Student: The target is an HTH tetR-type domain-containing protein: MRPSSRNLILDAAIRVTEREGITGLTLESAAEEAGVTKGGLMYHFRTREELLLAIQRHLTGAWEERLAAELGKPLGEASARETTAAYARVGTEAGASKADLAFMVESATHPELAQVWNDLMNRWTPPTRSAEAQDVDLFLARLAVDGLWLYEATSGVPAPGPVREALRQRLMALTEAEDTDAT

The starting minibinder is: SLPEEAERLIRAILRLARRIAREIRRRARGRGDEEEGLILVLIIYGLAYLLIQAIISYVREEERRRR

Predicted structure:
């Protein structure tokens, strides 16, 4: 049996967050949006803090599922190039989420939220370790992907489709340039 | 408090990035260099993202040390 009631509540809470900001998210507003009683919601999440952490894990879990599907192998068997390429493809294909942005900002006052996100990012975009051309290219690809995400999340106006596609192609090329002369 | 100051700083960084991006896009449009303008905007937002994550990490470590 799927935990569809729990996921229904989490999806509803994300909608409240995107519409009203994270300050508008309460056990009451999430329950109302989900079409359940507050008591029914509290069966799954007893406090607002528990709800916030569950949402963050839900958001990061959705990101990791897409990343893993794109990578197509266990993360421990992947090179930095392969994980960065997966990150860039997913990051340029998925639309920016206002909920992700809201939770990023909220992490300044809720370190447990920051930890969940940082664990994901550390697995998929480890720090650059050298000045070699390939490693610089991977850093630039990550920078641009994060920049595109943040730009679209904060502006509400996506890049025009043809320009966005051209950018995606350039970013993917950075993750694929391993055979160029790196001297 | 440090967490509240960090949140205010993060929001200020986002406002600044948006103002800079708007100006970059406007100047690029006047020159017909809209693709190059957007690339520069992505770089500005990428740097803003890195700074924001560094601020969050710093606050997390300081709060951990206080406990």
């Amino acid at each position: 049996m799927r935990p569809s009631s729990r996921n229904l509540i989490l999806d509803a809470a994300i909608r409240v967050t995107e519409r009203e900001g994270i300050t508008g998210l309460t056990l009451e507003s999430a329950a109302e949006e989900a079409g359940v009683t507050k008591g029914g919601l509290m069966y799954h999440f007893r406090t607002r803090e528990e709800l916030l952490l569950a949402i963050q894990r839900h958001l990061t879990g959705a990101w990791e599922e897409r990343l893993a599907a794109e990578l197509g192998k266990p993360l421990g068997e992947a090179s930095a190039r392969e994980t960065t390429a997966a990150y860039a493809r997913v990051g340029t294909e998925a639309g920016a989420s206002k909920a992700d942005l809201a939770f990023m900002v909220e992490s300044a006052t809720h370190p447990e939220l920051a930890q969940v996100w940082n664990d994901l990012m550390n697995r998929w975009t480890p720090p650059t370790r050298s000045a070699e051309a390939q490693d610089v290219d991977l850093f630039l690809a990550r920078l641009a992907v994060d920049g595109l995400w943040l730009y679209e999340a904060t502006s509400g106006v996506p890049a025009p489709g043809p320009v966005r596609e051209a950018l995606r192609q350039r970013l993917m090329a950075l993750t694929e340039a391993e055979d160029t002369d790196a001297t | 408090s440090l967490p509240e100051e960090a949140e205010r700083l993060i929001r200020a960084i986002l406002r600044l990035a948006r103002r800079i991006a708007r100006e970059i896009r406007r100047r690029a449009r006047g020159r017909g260099d809209e693709e190059e303008g957007l690339i520069l905007v992505l770089i500005i937002y990428g740097l803003a993202y890195l700074l924001i994550q560094a601020i969050i990490s710093y606050v997390r470590e300081e709060e951990r040390r206080r406990r």

All structures and binding changes here come from computational prediction, not from laboratory measurement.

The first mutant makes E35V and Y49K in the binder. E35 has no stable partner, while Y49 rests on the target's M104, D146 and W149 and hydrogen-bonds to W117. What happens?

Tutor: Predicted affinity falls, so the starting design remains the incumbent, our best so far. K49 forms a salt bridge with target D146 and keeps W149, but loses M104 and W117. A charge pair may be poor compensation for the ring's packing and hydrogen bond, although E35V could also contribute.

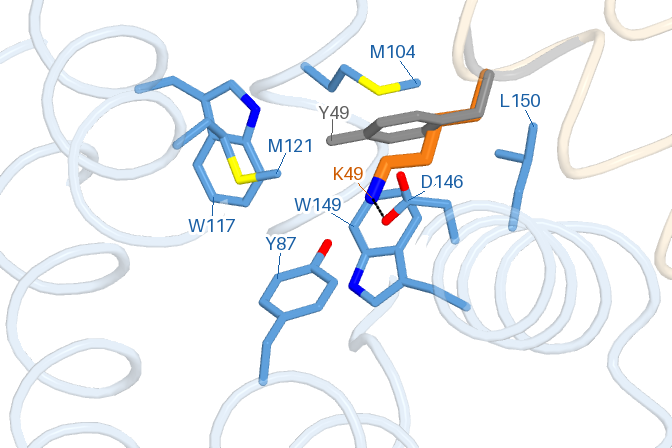
Y49K near target M104, W117, D146 and W149, with the old side chain gray, the new one orange and target residues blue. Throughout, dashed lines are the polar contacts of just the one model drawn; the text follows the consensus of the predictions, so the two can differ.

Student: What about A48W with I52V? A48 grazes target L150, and I52 lies against target M104.

Tutor: This mutant is far less likely to bind, by the model. No reliable bound arrangement emerges, so there are no contacts to read. Tryptophan may simply be too large for the alanine's space.

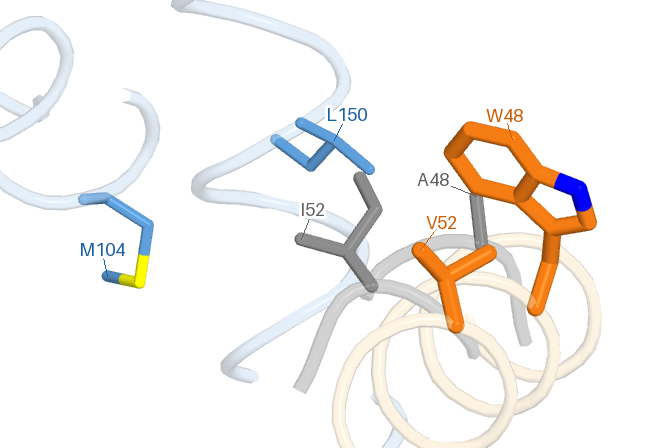
I52V and A48W beside target M104 and L150.

Student: Next come I39F, V41M and Y45W, in the binder's second helix. I39 brushes target L167 and R170, V41 meets Y151, and Y45 covers G147, L150 and Y151.

Tutor: Predicted affinity decreases sharply. M41 and W45 keep those partners and F39 reaches target R170, L171 and L174, but binder R25 loses its hydrogen bond to Y151 and R11 leaves V105. The contacts hardly explain so large a drop; perhaps the added bulk shifts the helices.

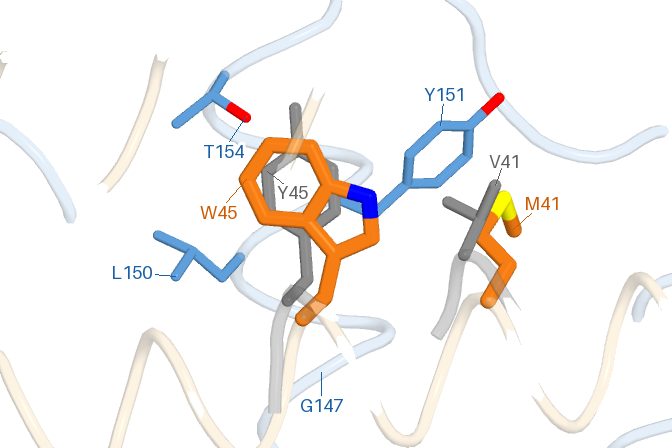
Y45W and V41M with target G147, L150, Y151 and T154.

Student: How do G46L and V59L fare? G46 only skims target L143 and G147, as V59 does A108.

Tutor: They are strongly disfavored by the calculation, which cannot place the binder with confidence. Glycine probably lets the helix approach the target closely where leucine would collide, though V59L is not ruled out.

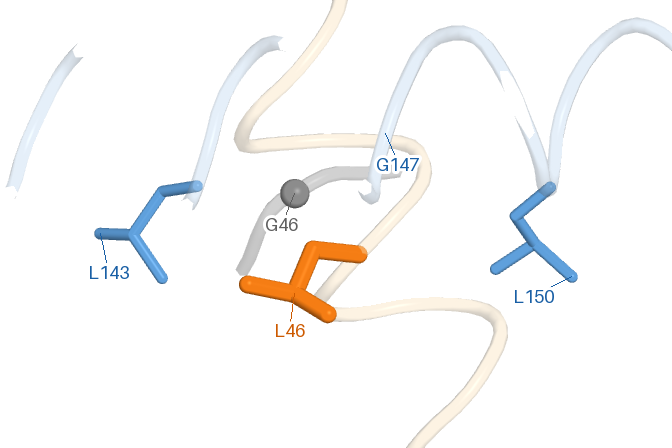
G46L facing target L143, G147 and L150.

Student: And E7K with E35V? E7, in the first helix, sits near the target's similarly negative E106, while E35 has no lasting contact.

Tutor: Predicted affinity rises, and both substitutions enter the incumbent. K7 forms a salt bridge with target E106, hydrogen-bonds to T109 and lies against V105. V35 only grazes target R170, but binder E36 now pairs with that arginine and I39 leans on it. Turning repulsion into attraction is a plausible reason, though neither substitution is tested alone.

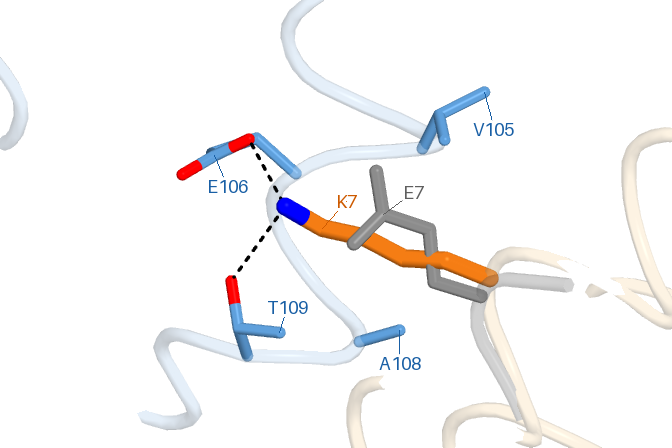
E7K among target V105, E106, A108 and T109.

Student: Now take P3E, R25E and R60K. P3 touches target T109, R25 hydrogen-bonds to Y151, and R60 rests on P111.

Tutor: Predicted affinity decreases. Each new residue keeps the old partner, while E3 adds target A108 and K60 a hydrogen bond to Q115. Elsewhere, the bridge from binder E36 to target R170 disappears, along with some nonpolar packing. Those indirect losses may matter, but the cause is unclear.

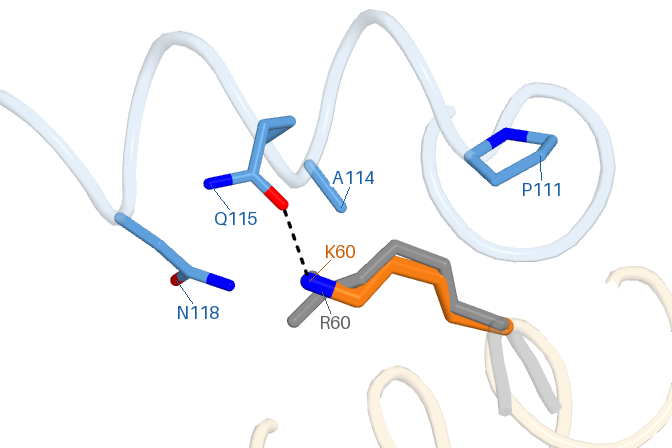
R60K near target P111, A114, Q115 and N118.

Student: What of E36L, Y49R and Q53R? E36 pairs with target R170, Y49 engages M104, W117, D146 and W149, and Q53 lightly touches M104, W117 and N118.

Tutor: By the model, this mutant is much less likely to bind. R49 pairs with target D146 and hydrogen-bonds to Y87, and R53 reaches M121 and N122. However, L36 cannot keep the salt bridge, and position 49 again loses M104 and W117. New polar contacts seem not to repay those losses.

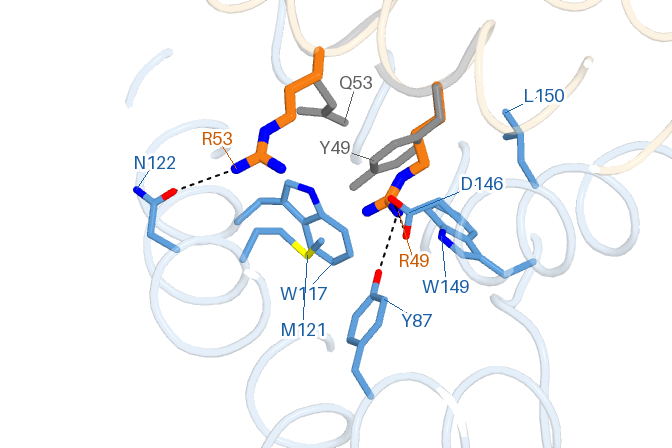
Y49R and Q53R with target Y87, M121, N122, D146 and W149.

Student: Suppose we make L14F and I56K. L14 lies on target L150 and T154, and I56 on M104, S107 and A108.

Tutor: Predicted affinity falls steeply. F14 keeps the same partners, whereas K56 retains only target A108. A charged side chain may suit this largely nonpolar patch badly, and the larger ring at 14 could add strain.

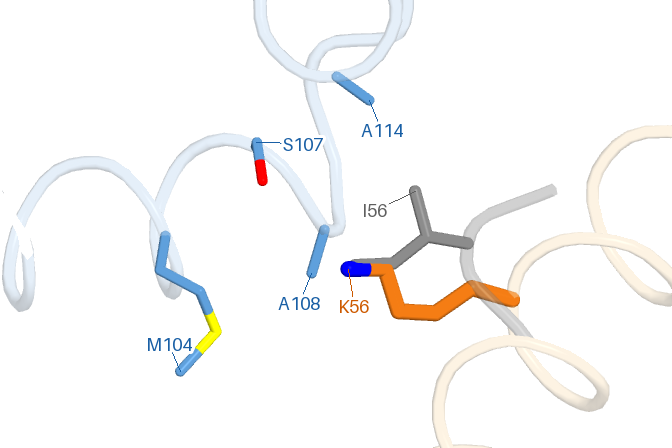
I56K beside target M104, S107, A108 and A114.

Student: How about V35L, L38M and I52R? V35 skims target R170, L38 meets Y151 and L167, and I52 sits against M104.

Tutor: The calculation heavily disfavors them and yields no trustworthy complex. Putting a long, charged arginine against the target's methionine is one suspect, but the substitutions cannot be separated.

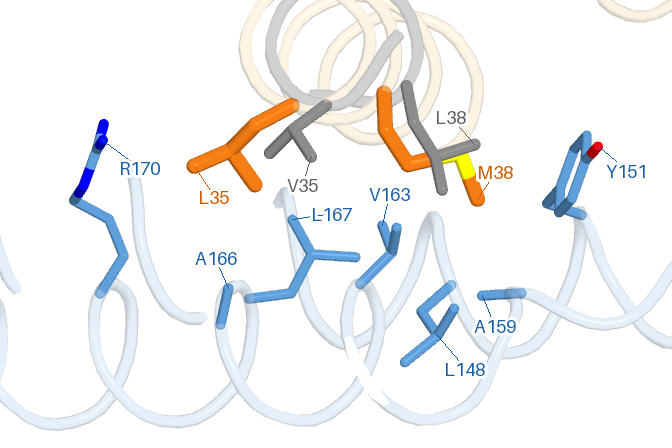
L38M and V35L near target Y151, V163, L167 and R170.

Student: Next are K7H and L38I. K7 touches target V105 and bonds with E106 and T109, while L38 rests on Y151 and L167.

Tutor: The mutant is less likely to bind, by the model. H7 still touches target V105 and T109 but loses the salt bridge and hydrogen bond, as might be expected of a shorter, mostly neutral residue. I38 trades its partners for V163. Either change could be costly.

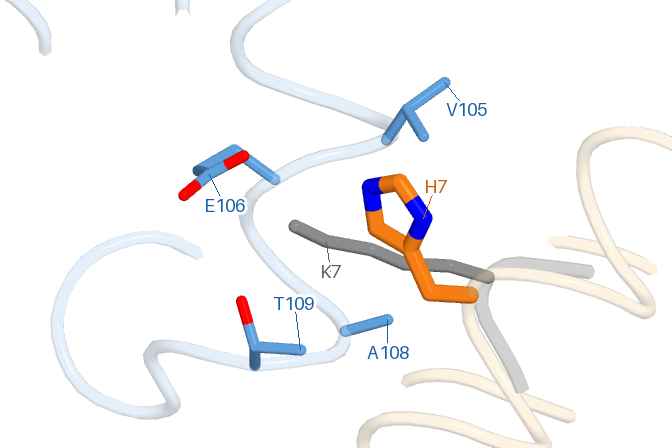
K7H with target V105, E106, A108 and T109.

Student: What do L50E and I52V do? L50 contacts target L143, and I52 contacts M104.

Tutor: Predicted affinity falls. V52 keeps target M104, but E50 leaves L143 and sits near the negative D146, suggesting both lost packing and repulsion. Since a bound arrangement survives with V52 here, A48W looks the likelier cause of the earlier collapse.

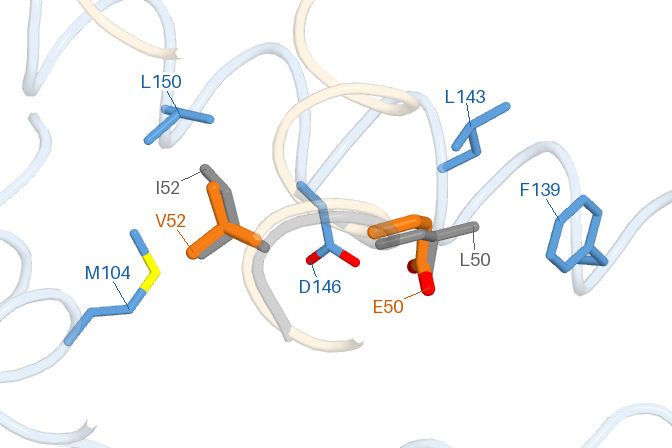
L50E and I52V near target M104, L143 and D146.

Student: And K7D with L42E? K7 has its links to target V105, E106 and T109, and L42 nestles among L148, Y151 and L167.

Tutor: There is a large decrease in predicted affinity. D7 makes only glancing contacts and loses the salt bridge, while E42 lies against target A144, L167 and L171. Burying a carboxylate among nonpolar groups probably costs it water without supplying a partner.

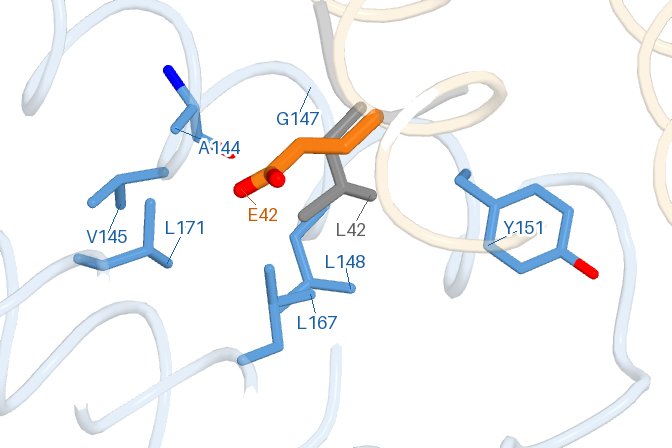
L42E among target A144, L148, Y151, L167 and L171.

Student: Consider R11Y, L38F and I43L. R11 just brushes target V105, L38 meets Y151 and L167, and I43 touches L143.

Tutor: This mutant is favored by the calculation and becomes the incumbent, keeping K7 and V35. Y11 settles on target V105, F38 spans Y151, A159 and V163, and L43 adds A144 to L143. Fuller coverage of nonpolar surface is the likely reason, with credit going to the set.

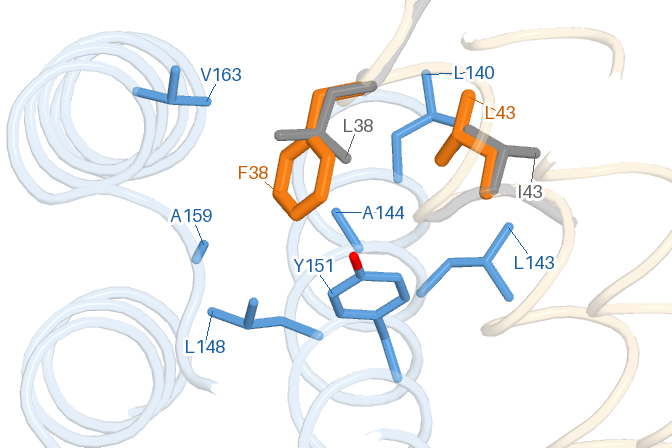
L38F and I43L with target L143, A144, Y151, A159 and V163.

Student: What follows from L14Y, Y45W and R60N? L14 touches target L150 and T154, Y45 covers G147, L150 and Y151, and R60 meets P111.

Tutor: Predicted affinity falls a long way. Y14 loses target L150 but hydrogen-bonds to the backbone of T154, N60 bonds to that of S107, and W45 keeps its partners. These contacts leave the size of the drop unexplained. Both mutants carrying Y45W fare very poorly, hinting that tryptophan fits badly there.

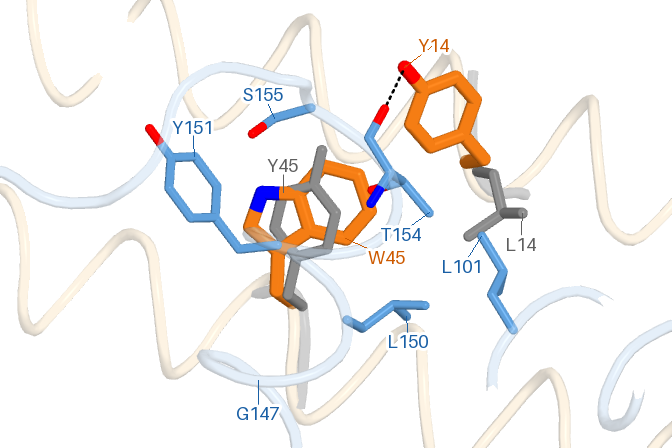
Y45W and L14Y beside target G147, L150, Y151 and T154.

Student: How does K7N do with L50E? K7 bonds with target E106 and T109 and touches V105, while L50 rests on L143.

Tutor: The pair is disfavored by the calculation. N7 merely grazes target V105, and E50 again lies near D146. Losing an attraction while adding a repulsion would account for it.

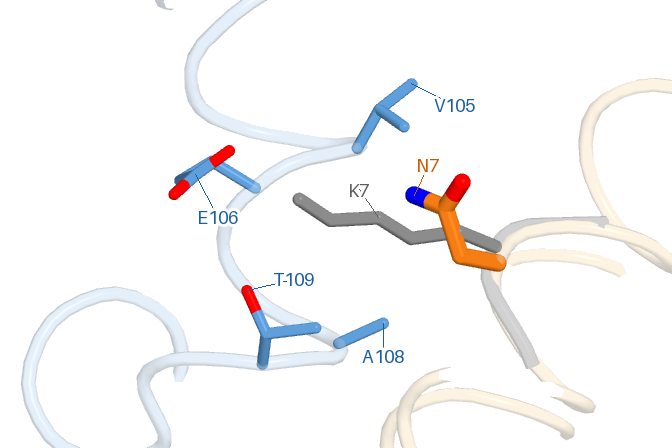
K7N near target V105, E106, A108 and T109.

Student: What about I56T and R60L? I56 lies across target M104, S107 and A108, and R60 against P111.

Tutor: Predicted affinity decreases. L60 keeps target P111, but T56 holds only S107, and binder K7 loses its hydrogen bond to T109. As with lysine, a more polar residue at 56 seems to give up useful packing, though it again comes with another substitution.

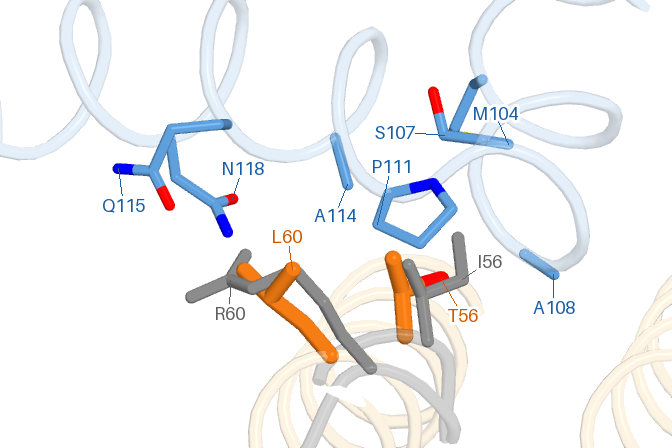
R60L and I56T with target M104, S107, A108 and P111.

Student: Now take L14I, V41I and L42V. L14 touches target L150 and T154, V41 meets Y151, and L42 contacts L148 and Y151.

Tutor: Predicted affinity increases, and all three join the incumbent. I14 keeps only target T154, I41 stays on Y151, and V42 fits against A144, G147, L148 and L167. Binder R18 gains a hydrogen bond to the T154 backbone, and F38 reaches L167. The smaller valine may let the helix seat more snugly, but its effect is not isolated.

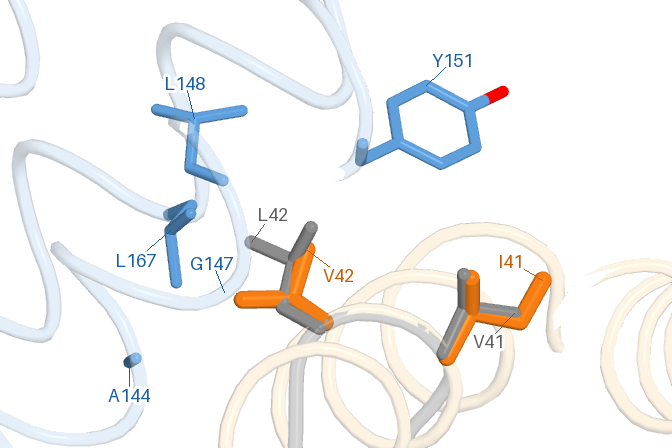
L42V and V41I among target A144, G147, L148, Y151 and L167.

Student: Which design is best overall?

Tutor: That mutant, which carries E7K, R11Y, L14I, E35V, L38F, V41I, L42V and I43L. By the model, it is far more likely to bind than the start, and its interface is predicted with confidence. Its sequence is: SLPEEAKRLIYAIIRLARRIAREIRRRARGRGDEVEGFILIVLIYGLAYLLIQAIISYVREEERRRR

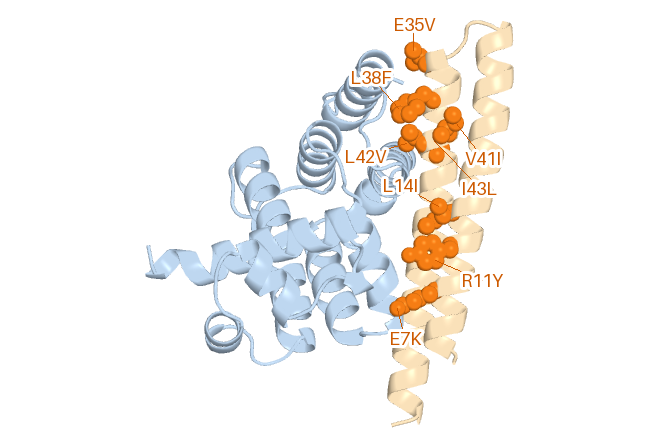
The whole final complex, with the target pale blue, the binder pale orange and side chains that differ from the start as orange spheres.

Student: So what does this target want from a binder?

Tutor: The predictions favor a closely fitted, mostly nonpolar face on the second helix, though every positional lesson is inferred from grouped substitutions. Binder F38, I41, V42 and L43 cover the target surface around L143, A144, L148, Y151, V163 and L167, with L47 and L50 also on L143. Tyrosines suit 45, over target G147, L150 and Y151, and 49, against M104 and W149 with a hydrogen bond to W117. Isoleucines at 52 and 56 cover M104.

On the first helix, they favor lysine at 7 opposite target E106, tyrosine at 11 on V105, and I14 and R18 at T154. On the second, glutamate at 36 complements target R170.

They disfavor charge at binder positions 42, 49, 50, 52 and 56, bulky replacements for G46 or A48, tryptophan at 45, and giving up the lysine at 7. Extra hydrogen bonds or salt bridges do not by themselves raise predicted affinity when the nonpolar fit suffers.